The starting design is a helical minibinder of 93 residues that sits against a GATA-type domain-containing protein from a Chloroflexota bacterium. All structures and effects on binding described here are computed predictions, not laboratory measurements.

Target: MAFDRPSHVCPVCGYPDLRQPPWRGDSGSFEICSSCGTHFGYEDAAGGDVLARPARYLVLREKWKAAGYPWFSPSRRPPSGWDPIRQLRRITERNRSDED

Starting design: SPRRYAENLIKYLIALAIEAAEYATSPEDRERAKKEIRGYKRKIEEALGRRLTIEEILEKARRRLEELGYSEEAREAIIRTIREILEEIYAEQ

In silico complex, binder last:
């Protein structure tokens, strides 16, 4: 019974329904984003350097984009009308708005 | 090390198995999920130099579901489904 659990936004691709935050302090979640397939705790570890994680997310994002925005999960289907470019804009355009 | 690599991959195998149990509702989704799980299992077993058992995978899945805050009823239902998926995978090998 998890219908009230908080959801978390993927920092790589903007997918809105991670079941855990990517990290709690130094502890990676070991979740996999259903959309971009980022393996949190491994691909974003940055050798243990917490301050380097944001740069790592940008690298992972560019790889996902260059691959054509593939949907990763073999089990979970994309949301109806899934548009990965719109999904990504929500975290990149929100970041620009926060600068204002 | 091969052991640490395998231990990390096991955590992702568990994540995939839980997602499959929750979301792979059609036969087509189930087969895609099984294919991905089989791939992780193969990499882990190659690194360990031994086969994983269904029971050791289920024990780790139970612990993970508890960490994620699932109720006892939900954990038991999810574990039952994971067992079915794994039994299909092991029967096909």
């Amino acid at each position: 019974m998890a219908f009230d659990r908080p959801s978390h936004v993927c920092p790589v691709c903007g997918y809105p329904d991670l079941r855990q935050p990517p990290w709690r302090g130094d502890s990676g979640s070991f979740e996999i984003c259903s959309s971009c397939g980022t393996h949190f705790g491994y691909e974003d570890a940055a050798g243990g350097d917490v301050l380097a994680r944001p740069a790592r997310y940008l690298v992972l994002r560019e790889k996902w984009k260059a691959a054509g925005y593939p949907w990763f999960s073999p089990s979970r289907r994309p949301p109806s009308g899934w548009d990965p470019i719109r999904q990504l804009r929500r975290i990149t355009e929100r970041n620009r708005s926060d600068e204002d | 090390s091969p052991r640490r690599y395998a231990e990390n991959l096991i955590k992702y195998l568990i994540a995939l198995a839980i997602e499959a149990a929750e979301y792979a509702t059609s036969p087509e989704d189930r087969e895609r999920a099984k294919k991905e799980i089989r791939g992780y299992k193969r990499k882990i077993e190659e690194a360990l130099g031994r086969r994983l058992t269904i029971e050791e995978i289920l024990e780790k899945a139970r612990r993970r579901l508890e960490e994620l805050g699932y109720s006892e009823e939900a954990r038991e239902a999810i574990i039952r489904t994971i067992r079915e998926i794994l039994e299909e995978i092991y029967a096909e090998q």

On the binder's first helix, Tyr12 nestles among target Phe30, Ile32, His39 and Tyr42. The end of that helix and the second helix meet the target loop from Phe72 to Arg77, while the third helix reaches target Arg19, Gln20 and Glu31. Each step mutates the incumbent, the best design so far, and is compared with it.

Problem: What does Tyr12Ile/Asp29Val do to the starting design?

Solution: It is predicted to bind far worse, and no reliable pose emerges. Isoleucine cannot make Tyr12's hydrogen bonds to the target backbone at Phe40 and Tyr42, and valine cannot keep Asp29's salt bridge to target Arg77. Either loss could be responsible.

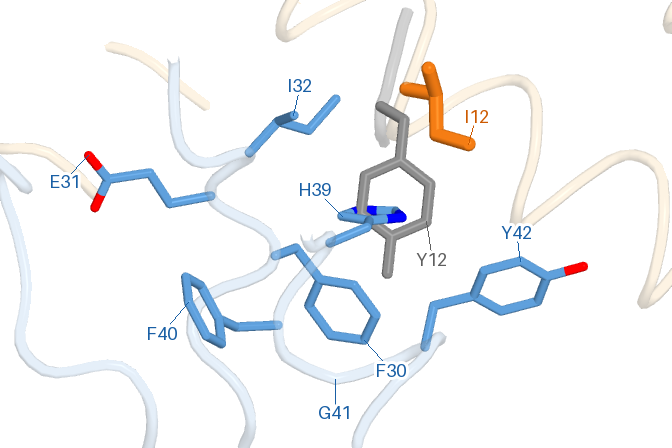
Tyr12Ile near target Phe30, Ile32, His39 and Tyr42, with the old side chain gray, the new one orange and target residues blue. Only one of the repeated predictions is pictured each time, with dashes for its possible hydrogen bonds; some don't hold up in repeat predictions, and the text doesn't count them.

Problem: How does Ala24Lys/Asp29Asn fare?

Solution: The pair is far inferior by the score. Lys24 gives up alanine's contact with target Ser75, and neutral Asn29 only grazes target Pro74 and Arg77, without the salt bridge. Both mutations make the binder more positive, which probably suits this arginine-bearing loop poorly.

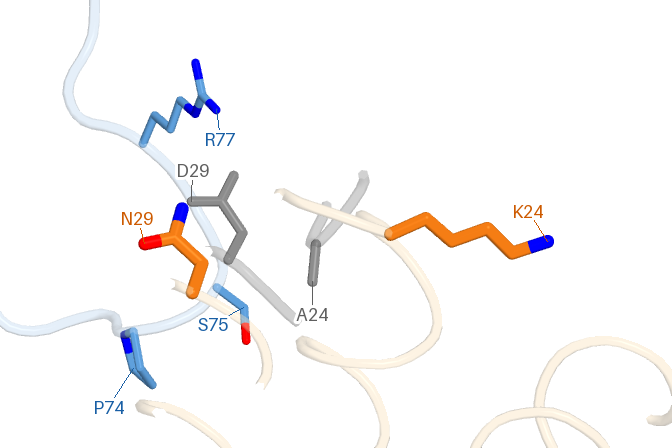
Ala24Lys/Asp29Asn beside target Pro74, Ser75 and Arg77.

Problem: What follows from Glu19Asp/Leu68Glu?

Solution: It is predicted to improve binding and becomes the incumbent. The shorter acid at binder position 19 trades hydrogen bonds with target Ser34 and Ser73 for salt bridges with target Arg19 and Arg76. Glu68 keeps leucine's contact with target Gln20. The new charge pairs may explain the gain, though neither mutation is tested alone.

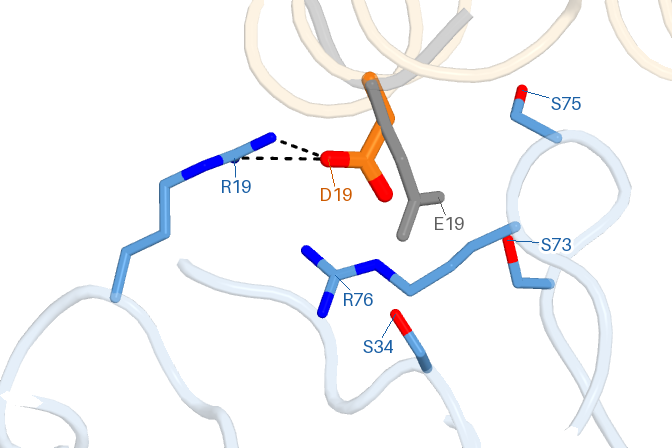
Glu19Asp among target Arg19, Ser34, Ser73 and Arg76.

Problem: What is the effect of Ala24Tyr?

Solution: Predicted binding is worse. Alanine rests against target Ser75, whereas tyrosine finds no lasting partner, and binder Tyr23 loses its own contact with that serine. As with lysine earlier, a large side chain seems to fit this binder loop badly.

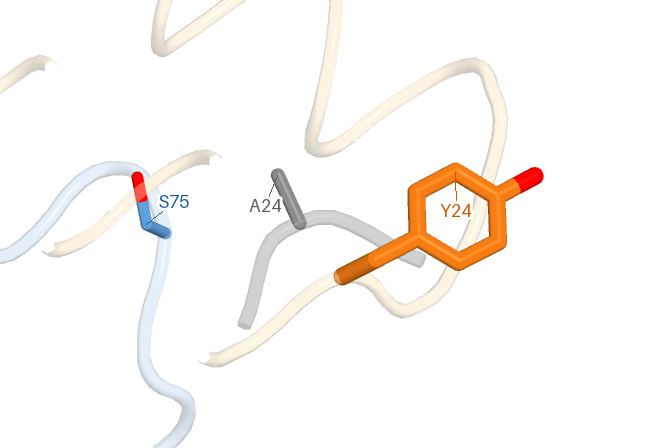
Ala24Tyr next to target Ser75.

Problem: How does Ala15Asp/Glu36Phe compare with the incumbent?

Solution: It is superior by the score, and both mutations are kept. Where Ala15 only brushed target Phe30, Asp15 forms a salt bridge with target Arg19 and a hydrogen bond to the backbone of target Ile32, despite the like charge of target Glu31 nearby. Phe36 keeps the contact with target Pro74 and adds Phe72, nonpolar partners suited to an aromatic ring. Binder Tyr70 loses its hydrogen bond to target Arg19. The credit cannot be divided between the mutations.

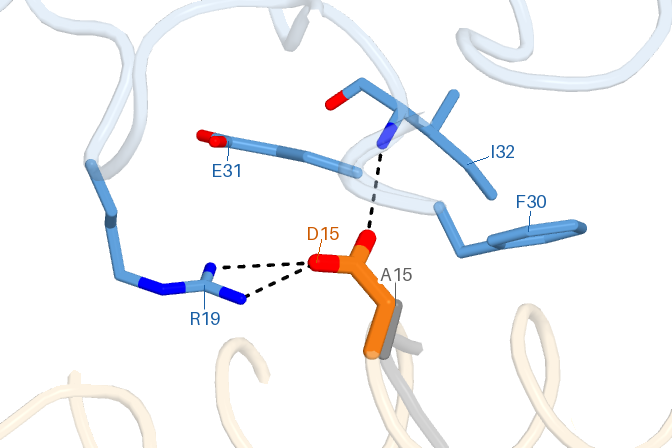
Ala15Asp with target Arg19, Phe30, Glu31 and Ile32.

Problem: What happens with Glu22Ile?

Solution: The variant is predicted to bind better and takes over as incumbent. Glu22, by now paired with target Arg5, gives way to an isoleucine that hardly reaches target Phe3 and Arg19. The benefit may be indirect, since backbone hydrogen bonds appear from binder Glu68 to target Arg5 and Gln20, and from binder Gly69 to target Arg5.

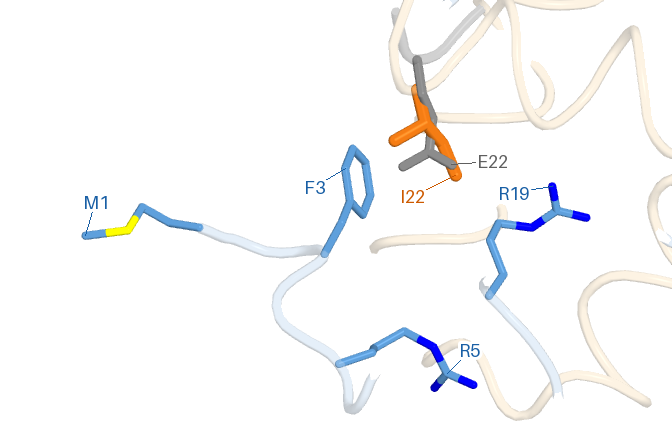
Glu22Ile near target Phe3, Arg5 and Arg19.

Problem: Where does Asp19Asn/Asp29Arg lead?

Solution: It is predicted to impair binding severely, leaving the binder's placement uncertain. The two aspartates had paired with target Arg19, Arg76 and Arg77. Neutralizing one and reversing the other plausibly removes that attraction and adds repulsion.

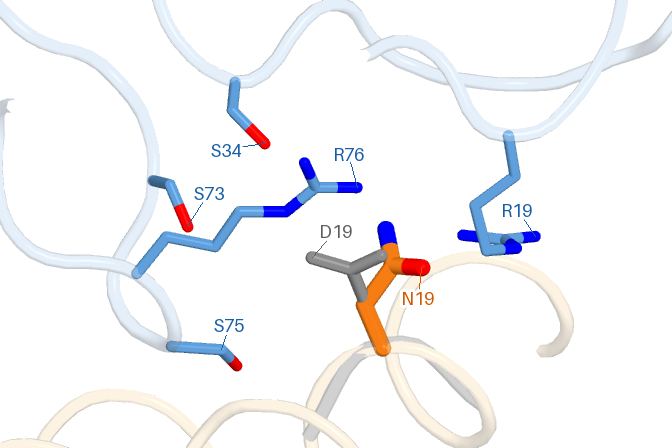
Asp19Asn, overlaid on the incumbent's pose, near target Arg19 and Arg76.

Problem: What does Ala74Trp do on the fourth helix?

Solution: The score is essentially unchanged, so the incumbent stays. Alanine lies against target Phe3, while tryptophan only skims target Met1 and Phe3, and binder Ile78 loses its contact with that phenylalanine. The extra bulk adds no firm packing.

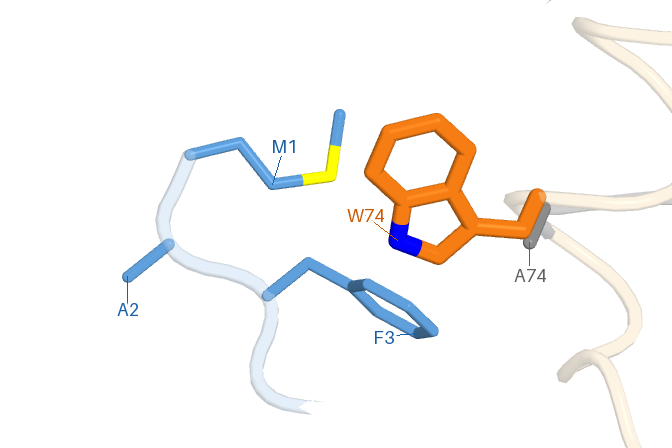
Ala74Trp beside target Met1, Ala2 and Phe3.

Problem: How does the design respond to Arg32Gln?

Solution: Predicted binding is about the same, and the mutation is not kept. Glutamine leans on target Pro74 as arginine did, and binder Ile22 picks up contacts with target Met1. The positive charge at binder position 32 appears dispensable.

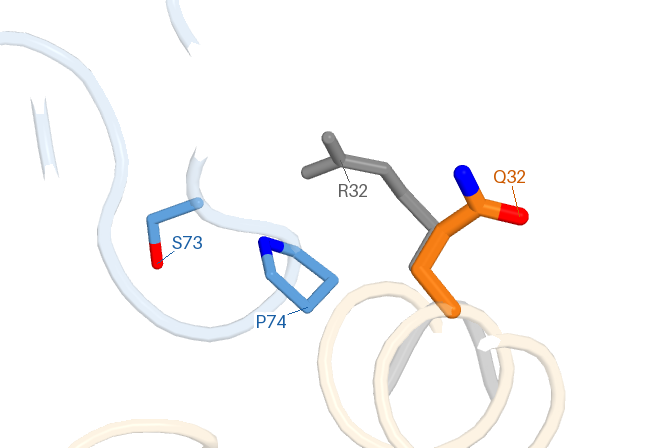
Arg32Gln by target Ser73 and Pro74.

Problem: What comes of Ile18Asp/Arg32Met?

Solution: By the score, this variant is far inferior. Met32 still meets target Pro74, but Asp18 largely loses isoleucine's packing against target Arg19, and the backbone hydrogen bonds from binder Glu68 to target Gln20 and binder Gly69 to target Arg5 disappear. Since position 32 tolerated glutamine, Ile18Asp is the likelier cause, though it is not isolated.

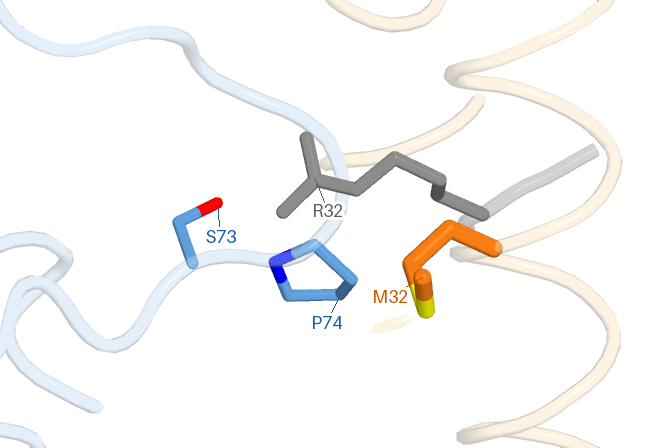
Arg32Met by target Ser73 and Pro74.

Problem: What does Asp19Ala do on its own?

Solution: Predicted binding is far worse, with no dependable pose. Alanine has no carboxylate to pair with target Arg19 and Arg76, so this single mutation strongly suggests that those salt bridges anchor the interface.

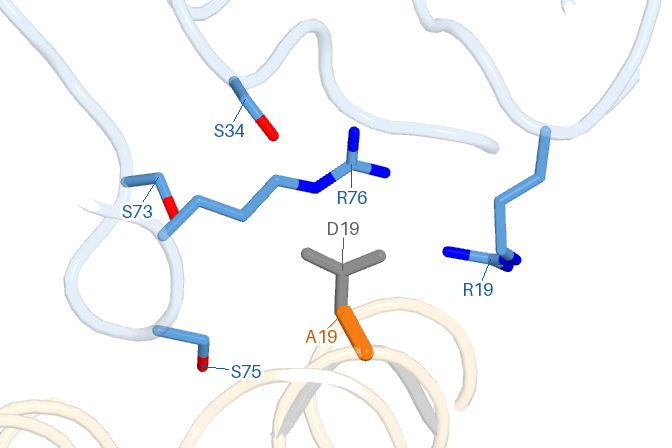
Asp19Ala, overlaid on the incumbent's pose, near target Arg19 and Arg76.

Problem: How does Ala33Glu turn out?

Solution: This step is predicted to impair binding. Alanine scarcely meets the target loop, whereas glutamate lies against target Pro74 and hydrogen-bonds to target Ser75. These added contacts do not explain the decline.

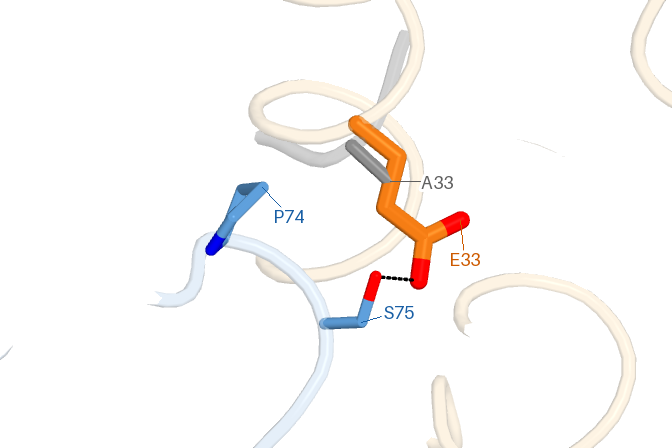
Ala33Glu alongside target Pro74 and Ser75.

Problem: What is the result of Ile18Trp/Asp29Tyr?

Solution: The variant is predicted to bind far worse and cannot be placed with confidence. Tyrosine removes the charge that paired with target Arg77, and tryptophan may be too large for isoleucine's place against target Arg19. Their separate effects are unknown.

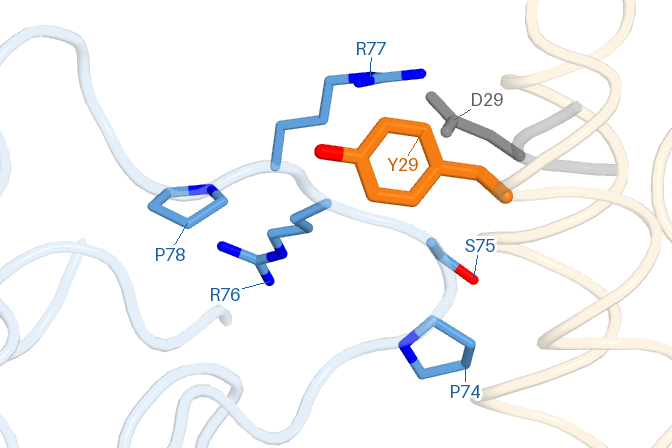
Asp29Tyr, overlaid on the incumbent's pose, along target Pro74 to Pro78.

Problem: What about Lys11Phe?

Solution: It is far inferior to the incumbent by the score. Phenylalanine contacts target Phe30 as lysine did, but binder Asn8 loses its contact with that ring, and binder Arg64 loses its hydrogen bond to the backbone of target Ser29. A rigid ring may disturb neighbors that the flexible lysine accommodates.

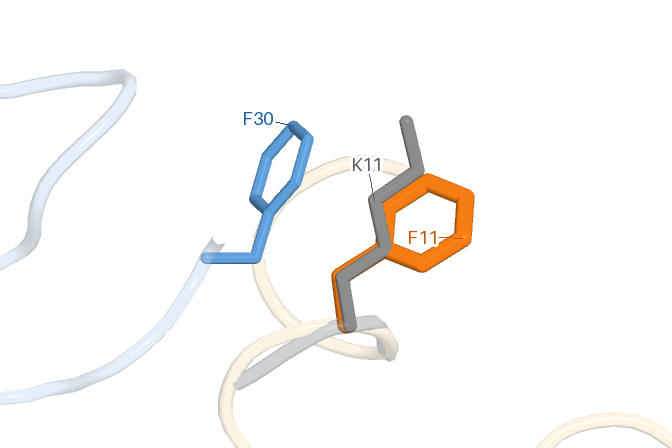
Lys11Phe next to target Phe30.

Problem: How does Lys11Tyr/Glu68Tyr perform?

Solution: The pair is predicted to impair binding greatly. Tyr11 touches target Phe30 and His39. Tyr68 lies against target Arg19, Gln20 and Glu31, but lacks the salt bridge to Arg19 and the backbone hydrogen bonds that Glu68 has in the incumbent. Binder Asp19 also loses its bridge to target Arg76. The lost charge pairs, the ring at binder position 11, or both may be responsible.

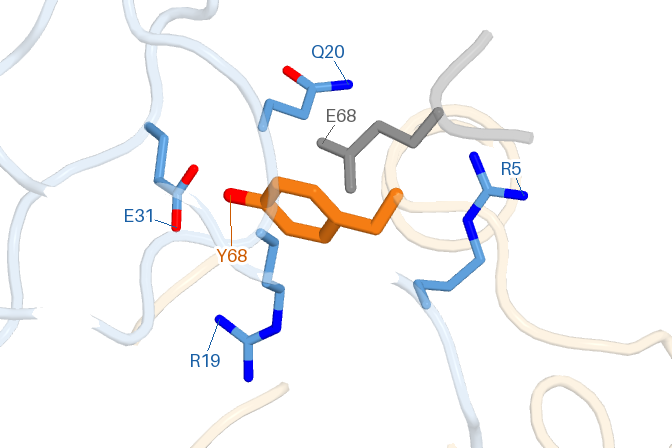
Glu68Tyr among target Arg5, Arg19, Gln20 and Glu31.

Problem: What does Tyr70Trp bring?

Solution: It is roughly level with the incumbent by the score and is not adopted. Tryptophan retains tyrosine's contact with target Arg5 and also reaches target Phe3, without evident benefit.

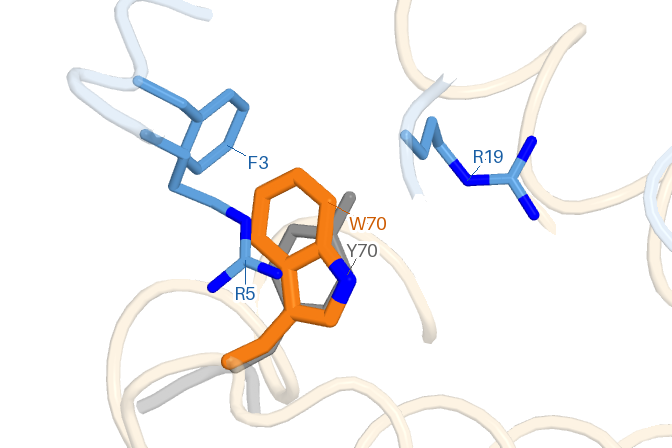
Tyr70Trp near target Phe3, Arg5 and Arg19.

The best design overall carries Ala15Asp/Glu19Asp/Glu22Ile/Glu36Phe/Leu68Glu. It is predicted to bind far better than the start, and its interface is modelled with confidence.

Final design: SPRRYAENLIKYLIDLAIDAAIYATSPEDRERAKKFIRGYKRKIEEALGRRLTIEEILEKARRRLEEEGYSEEAREAIIRTIREILEEIYAEQ

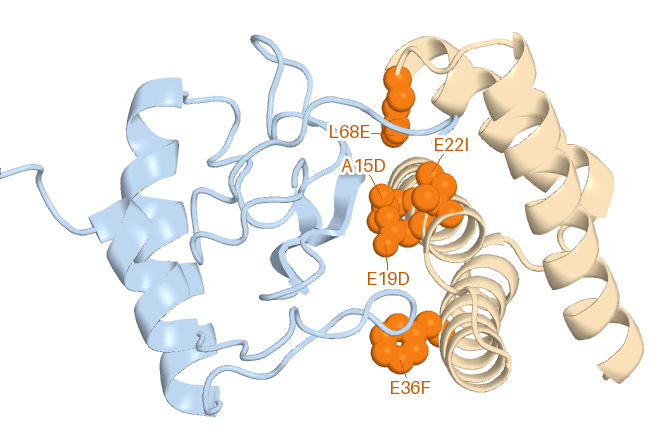
The final complex, with the target pale blue, the binder pale orange and the side chains that differ from the start as orange spheres.

Against this target, the predictions favor acids placed to meet its arginines: binder Asp15, Asp19 and Glu68 around target Arg19, Asp19 also at target Arg76, and Glu28 and Asp29 at target Arg77. The evidence is clearest for Asp19. Every variant lacking Asp29 also scores far lower, though each carries a second mutation. Placement seems to matter more than overall charge, since variants adding an acid at binder position 18 or 33 lose ground, while replacing the one at 22 with isoleucine helps.

The favored design also fits aromatic rings to the target's nonpolar patches. Binder Tyr12 sits by target Phe30 and Ile32 while hydrogen-bonding to the target backbone, and binder Phe36 covers target Phe72 and Pro74. Elsewhere on the binder, the predictions support keeping a flexible lysine at 11, isoleucine at 18 and small alanines at 24 and 33. They argue against aromatic rings at 11, bulk at 24 and removing the charge at 19 or 29, and they show no advantage for tryptophan at 70 or 74.